Substitutions in a minibinder against a bacterial PAD1/JAB1 protein

The target was a bacterial protein of the PAD1/JAB1 superfamily, annotated as a predicted metal-dependent protease. Its site consisted of a helix with exposed hydrophobic side chains, the strands beside it and nearby loops. The binder was a helical protein of 94 residues. All structures and binding outcomes here came from computation, and none was measured.

Target sequence: MHIPIALRQEILTHLDACLPQEGCGLLGGKEDRCERFLAIPNELHSPNGFRMDAQAQLQAFLQMEDLGLDLLAFFHSHPRGPQVPSATDVAEFAYPGVVSLICVPDNKNWIVRGFDIRSDQVMEISLIWEK

Starting binder sequence: MKNLEKLKGFDKEEFKKYKKKKIKRLEKEVKKLDSKSMFGQVVKYFVKKLSRLPPEDKADYAKFVQAKFLIKRLLKGYDGEVKEKLKKILFEDF

Here is the predicted structure of the unmutated complex.
Amino acid sequence: MHIPIALRQEILTHLDACLPQEGCGLLGGKEDRCERFLAIPNELHSPNGFRMDAQAQLQAFLQMEDLGLDLLAFFHSHPRGPQVPSATDVAEFAYPGVVSLICVPDNKNWIVRGFDIRSDQVMEISLIWEK
Amino acid sequence: MKNLEKLKGFDKEEFKKYKKKKIKRLEKEVKKLDSKSMFGQVVKYFVKKLSRLPPEDKADYAKFVQAKFLIKRLLKGYDGEVKEKLKKILFEDF
Repeated sequence: MHIPIALRQEILTHLDACLPQEGCGLLGGKEDRCERFLAIPNELHSPNGFRMDAQAQLQAFLQMEDLGLDLLAFFHSHPRGPQVPSATDVAEFAYPGVVSLICVPDNKNWIVRGFDIRSDQVMEISLIWEK
Repeated sequence: MKNLEKLKGFDKEEFKKYKKKKIKRLEKEVKKLDSKSMFGQVVKYFVKKLSRLPPEDKADYAKFVQAKFLIKRLLKGYDGEVKEKLKKILFEDF
């Protein structure tokens, strides 16, 4: 999956501002290239779980539809790790062809990993950061 | 911008009618998929899950809209005539 560096920066700025709570949102785009960052409030206000605010989630999907974008990824942070999907993430985000980005703060930086979650199978995918 | 208008003017009865019409059309088309293929079984499963969503509030509508995008992504791996009909049904307005 291809992610522009400017878009990566937008994602991480949002997630950093959500700390110590989990942040979340969507990535829209075409083919395998991300084009739009859509931040969604975590209505749980929790460092250990997230639930996308229903109205903001609806607005984000309707905006993607108007822009002709596909849903390429969900993203969320694990402020205290782990750097992999939780059992809850696997149970709730097993969507073929839609990536789950797990973002973990690491000192002054962030670790970003992408996963293809399919039923009982989780596979890490390559992320390509583009200028 | 028609979809943004639906967000601003959410009407439970309009959502119920919209969902019923979409689900009926989707079910008709997914019956044409090869029921023995893994792809056909997965698409049929997601359409069935979509049909079981309650038509009560904005959260239910949000899940319904989300499922349209999830099915659209799933359909990208399918190379058949029914693909284009399903995409049209999912994203066609009233």

In the starting model, binder helix 4 lay across target L58, F61, E65 and F74 and reached the loop carrying Y95 and P96. Binder helix 1 met the target helix around L62, and helix 3 touched Y95. A script chose the substitutions, and each mutant was made from and compared with the template, the best design up to that point.

Binding of the L7I/Q66A mutant was examined first, and the prediction was a large loss relative to the template. Binder L7 had rested on target L58, Q59 and L62, while binder Q66 had hydrogen-bonded to target Q57 and lain against F61 and F74. Isoleucine branches closer to the backbone than leucine, and alanine has no amide to bond with. The mutant could not be placed reliably, so its contacts were unknown, and the starting design remained the template.

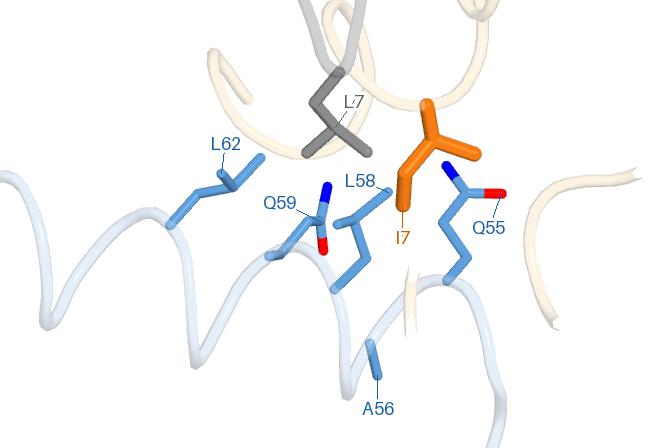
L7I near target L58, Q59 and L62, overlaid on the template's pose, with the old side chain gray, the new one orange and target residues blue. Dashes in these pictures mark polar contacts in a single prediction; only those that persist from model to model count as bonds in the text.

A62R/K68R was expected to weaken the complex greatly. In binder helix 4, A62 had sat against target L58, and K68 had formed a salt bridge with target E65. No dependable arrangement emerged for the mutant. Arginine preserves the charge at 68 but is far larger than alanine, so crowding at 62 was a plausible, unproven cause.

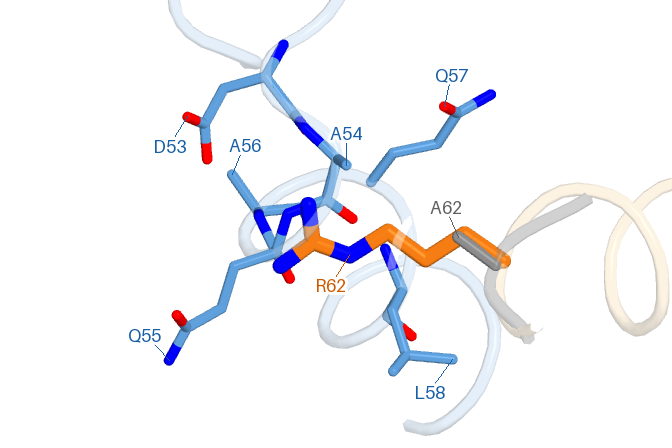
A62R overlaid on the template's pose, near target A54, Q57 and L58.

With L53I/L70I, engagement with the target likely intensified. Binder residue 53, in a loop, had no consistent target contact before or after. In helix 4, L70 had touched target F74 and Y95, whereas I70 touched only Y95. Binder R73 also lost its side-chain contact and backbone hydrogen bond with target L71. These losses did not explain the gain, and neither substitution could be credited alone. Both were carried into the new template.

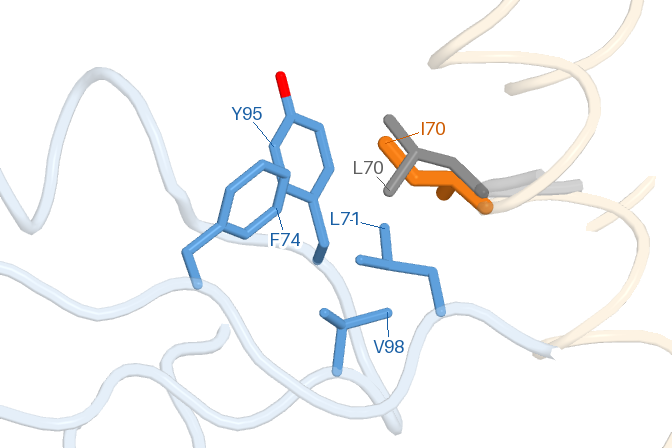
L70I with target L71, F74, Y95 and V98.

With I70S, the binder's predicted hold on the target was about unchanged. The small, polar serine still touched target Y95, as isoleucine had. Binder K49 and A67 gained contact with Y95, and binder A62 with target A54. In exchange, binder K72 lost its salt bridge to target D70, binder L74 left target P96, and binder F91 left target E65. The changes may have offset one another, and the template kept I70.

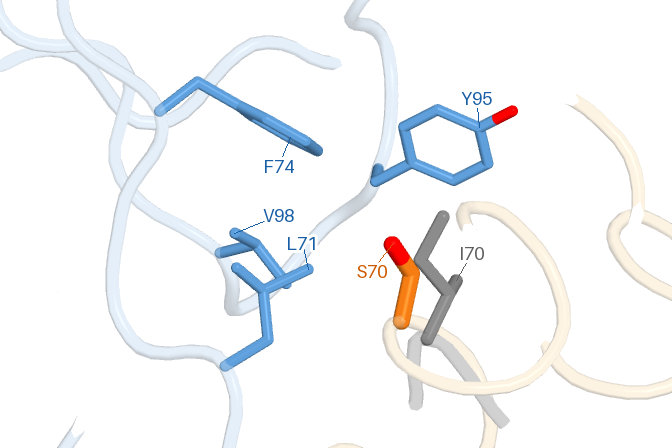
I70S with target L71, F74, Y95 and V98.

Per the model, binding after K68L/I70F moved sharply downward. Leucine removed the charge that binder K68 had offered to target E65, and phenylalanine put a bulky ring where binder I70 had met target Y95. Either could have disturbed helix 4, but the mutant's position was too uncertain to tell, and it was set aside.

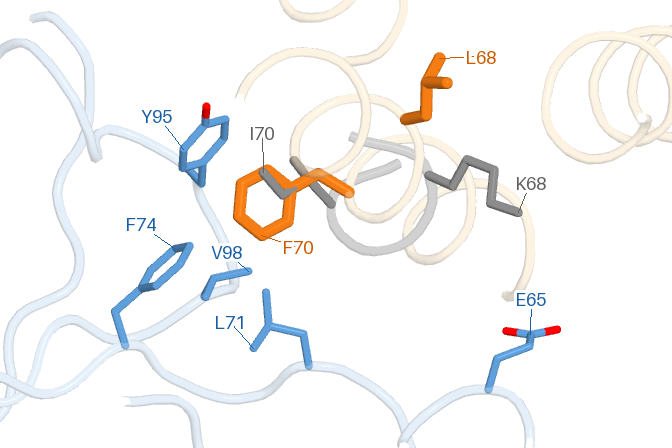
I70F and K68L with target E65, L71, F74, Y95 and V98.

For A59Y/Q66V, the computed result was a large loss of binding relative to the template. Binder A59, in helix 4, had only grazed target A54, and tyrosine needs much more room. Valine at binder 66 could not reproduce glutamine's hydrogen bond to target Q57, and it is shorter and less suited to a helix. No trustworthy complex was obtained, and the template stayed as it was.

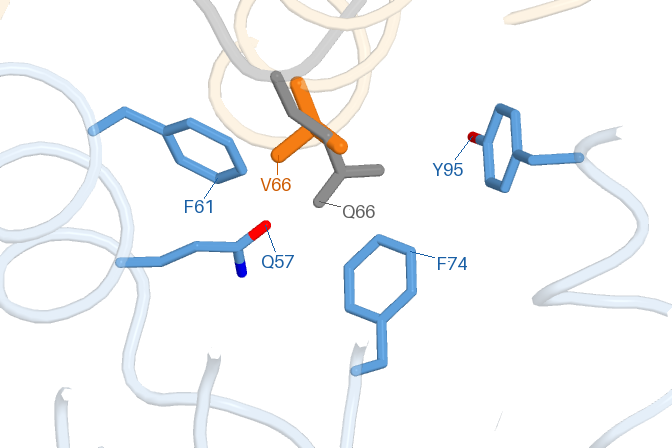
Q66V with target Q57, F61, F74 and Y95.

Q66D/K68R was expected to weaken the complex severely. Aspartate replaced the neutral amide of binder Q66 with a shorter, negatively charged group beside target F61 and F74, where shielding it from water would probably be costly. Arginine could in principle have kept binder K68's salt bridge to target E65. The mutant had no reliable placement in which to check either idea, and it was dropped.

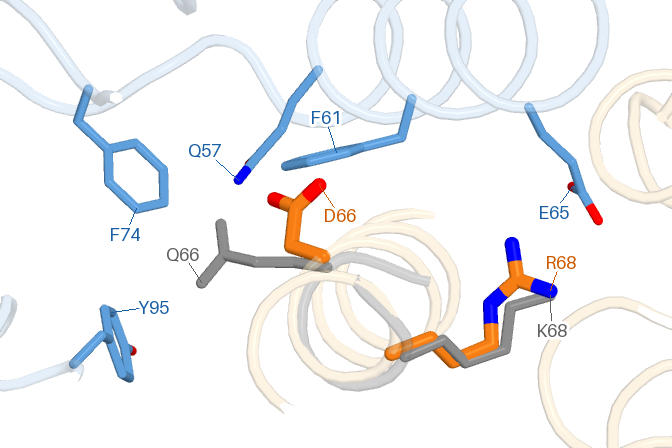
Q66D and K68R overlaid on the template's pose, near target Q57, F61, E65, F74 and Y95.

With F46L/L74N, engagement with the target likely grew stronger. Binder F46, in helix 3, had by then lain against target Y95 and P96, which the smaller leucine only brushed. In helix 4, N74 replaced leucine's nonpolar contact with target P96 by a hydrogen bond to that residue's backbone. Binder V42 also met P96, binder A62 met target A54, and binder I70 met target V98, while binder F91 left target E65. An exposed loop carbonyl suits an amide partner, which may have helped, although the substitutions were not tested separately. This mutant became the template.

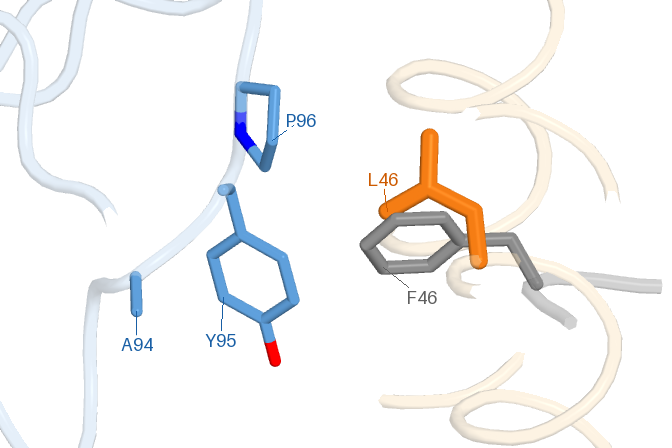
F46L with target A94, Y95 and P96.

With L7W/Q66D, the modelled hold on the target loosened drastically. Binder L7 had touched target L58 in this template, and tryptophan demanded far more space there. Aspartate again displaced the glutamine that bonded to target Q57 and covered F61 and F74. The complex could not be modelled with confidence. Both mutants containing Q66D had fared badly, but each carried another substitution, so its share was unresolved.

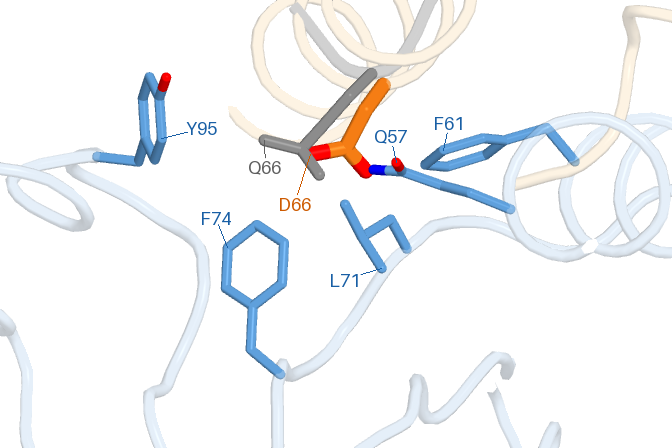
Q66D overlaid on the template's pose, near target Q57, F61, F74 and Y95.

Per the model, binding after L4Y/F69K fell far below that of the template. Binder L4, in helix 1, had touched target L62, and binder F69, in helix 4, had lain among target F61, E65 and L71. Lysine might pair with E65, but it would lose the ring and bring a charge into largely hydrophobic surroundings. Tyrosine added bulk at 4. With no reliable structure, either remained a possible cause, and neither was kept.

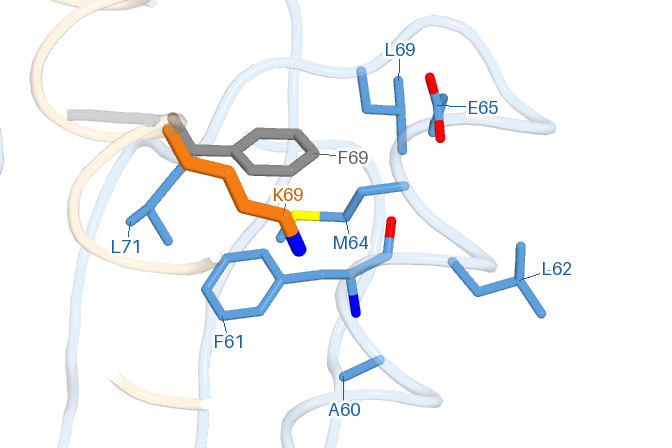
F69K overlaid on the template's pose, near target F61, M64, E65 and L71.

For Q66A alone, the predicted result was a loss of binding relative to the template. Alanine still touched target F61 but gave up the hydrogen bond to Q57 and the contact with F74. Binder I70 picked up F74, evidently without making up the difference. This suggested that glutamine's reach and amide were useful, consistent with the poor showing of every mutant altered at 66. Q66 was retained.

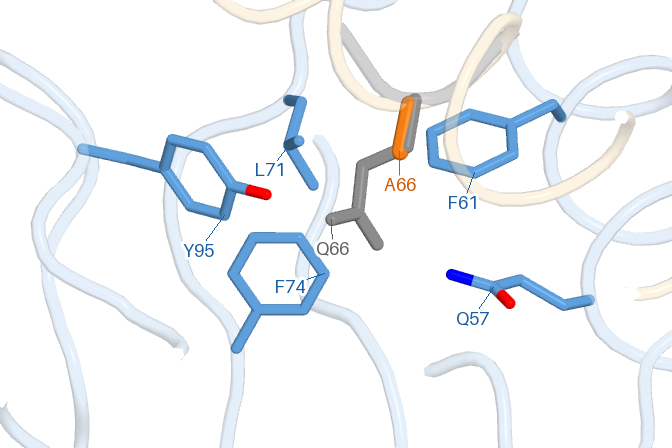
Q66A with target Q57, F61, F74 and Y95.

L7I alone was expected to leave the complex about as strong as before. Binder L7 had touched target L58, and I7 reached both L58 and L62, with no evident benefit. Together with the previous mutant, this pointed to Q66A as the likelier liability in the earlier L7I/Q66A pair, although the template had since changed. L7 stayed in place.

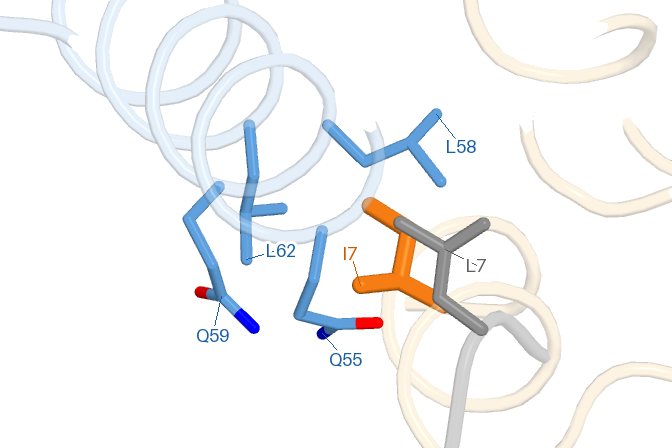
L7I with target Q55, L58, Q59 and L62.

When I70S was made in the template containing L46 and N74, engagement with the target likely intensified. Serine kept isoleucine's contact with target Y95 and lost the one with V98. Binder Y45 gained contact with target S119, binder L46 settled against Y95, and binder F94 reached target F61. The smaller side chain may have let these neighbors fit better. Since the same substitution had been neutral earlier, its value appeared to depend on the surrounding sequence. S70 was carried forward.

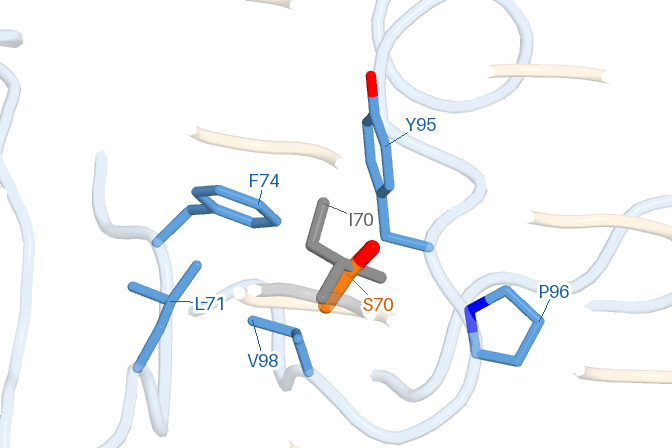
I70S with target L71, F74, Y95, P96 and V98.

With L7I in the S70 template, the predicted hold on the target tightened. Binder L7 had touched only target Q55 in this model, whereas I7 lay against L58, Q59 and L62. Binder F69 also gained contact with target E65. Isoleucine apparently restored hydrophobic contact that leucine no longer made, which could explain why it had offered little when leucine still reached L58. I7 joined the template.

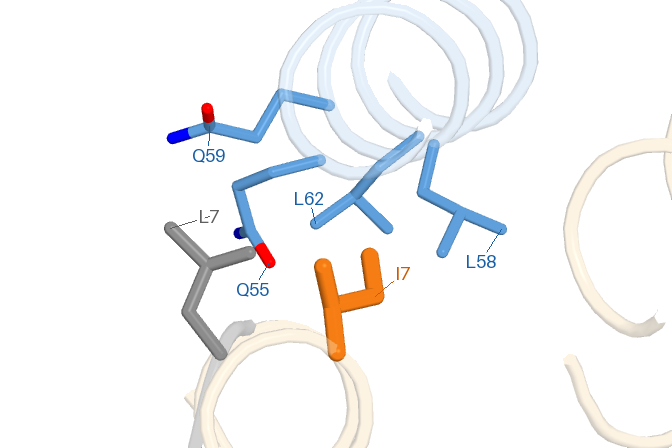
L7I with target Q55, L58, Q59 and L62.

Per the model, binding after R73N/F94L moved downward. Binder R73, in helix 4, had hydrogen-bonded to the backbone of target E31 and touched L72 and V98. The shorter asparagine bonded instead to the backbone of target L71 and G97. Terminal binder F94 had covered target F61, L62 and E65, but leucine made no lasting contact. Binder N3 and I7 also left target L62, and binder L46 left target Y95. New contacts, including a hydrogen bond from binder S70 to the target P96 backbone, did not appear to compensate. The loss could not be assigned to one substitution, and neither was kept.

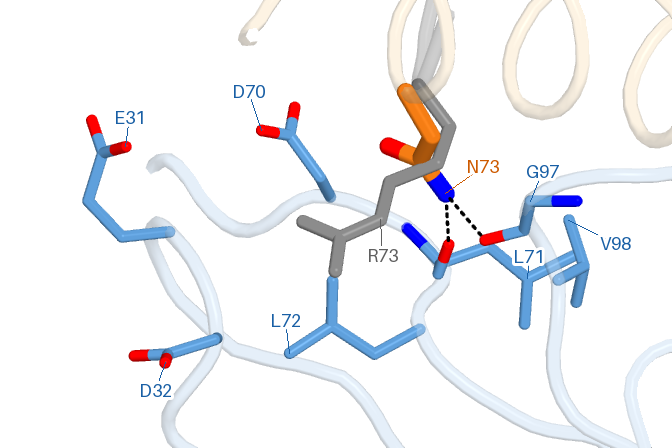
R73N with target E31, L71, L72, G97 and V98.

For Y45D, the computed result was weaker binding than the template's. Binder Y45, in helix 3, had hydrogen-bonded to the backbone of target A94 and rested on P96 and S119, while aspartate made no persistent contact. Binder K49 took up a bond to the A94 backbone and binder Q66 gained one to target Y95, but binder I7 left target L58 and L62, and binder L46 left Y95. Tyrosine's combination of ring and hydroxyl probably suited this loop better than a short acid, and Y45 was retained.

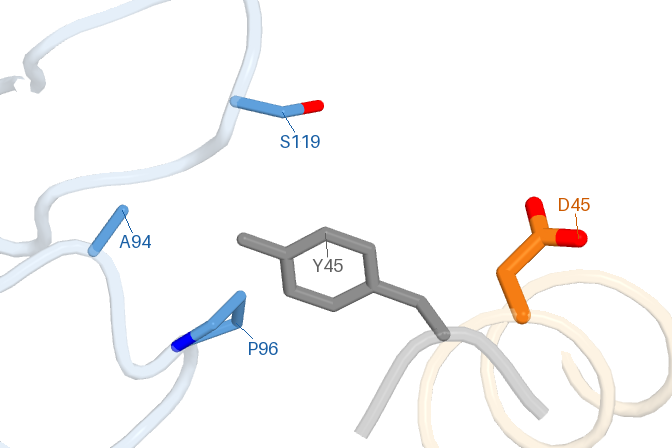
Y45D with target A94, P96 and S119.

The best design overall carried L7I/F46L/L53I/L70S/L74N. It was predicted to bind far better than the starting design, and its interface was modelled with confidence.

Final binder sequence: MKNLEKIKGFDKEEFKKYKKKKIKRLEKEVKKLDSKSMFGQVVKYLVKKLSRIPPEDKADYAKFVQAKFSIKRNLKGYDGEVKEKLKKILFEDF

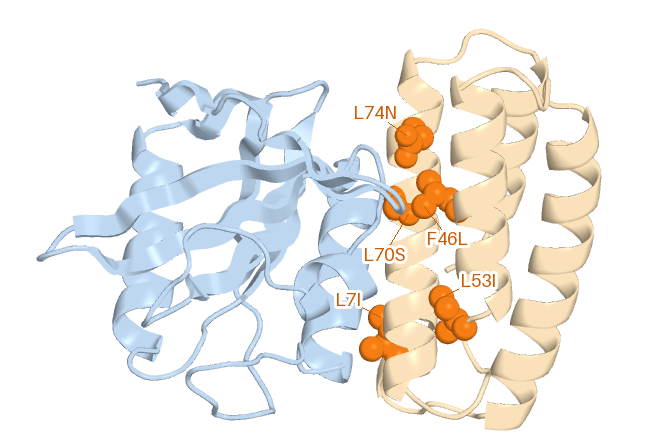
The final complex, with the target pale blue, the binder pale orange and side chains that differ from the start as orange spheres.

The predictions favored hydrophobic cover over target L58, F61 and L62, supplied by binder L4, I7, Y61, A62, V65, F69 and F94. At binder 66 they favored glutamine, which could lie against target F61 and F74 while bonding to Q57. Along the target loop from A94 to P96, they favored tyrosine at binder 45 and, once L46 and N74 were present, a small serine at 70. Target backbone offered hydrogen bonds to binder Y45, R73 and N74, and binder K72 paired with target D70.

The clearest things to avoid were alanine at binder 66 and aspartate at 45, each predicted to weaken binding on its own. Evidence from paired substitutions also argued, less firmly, against bulkier residues at binder 4, 7, 59, 62 and 70, valine at 66, charge at 66 or 69, replacement of K68, and shorter side chains at 73 and 94.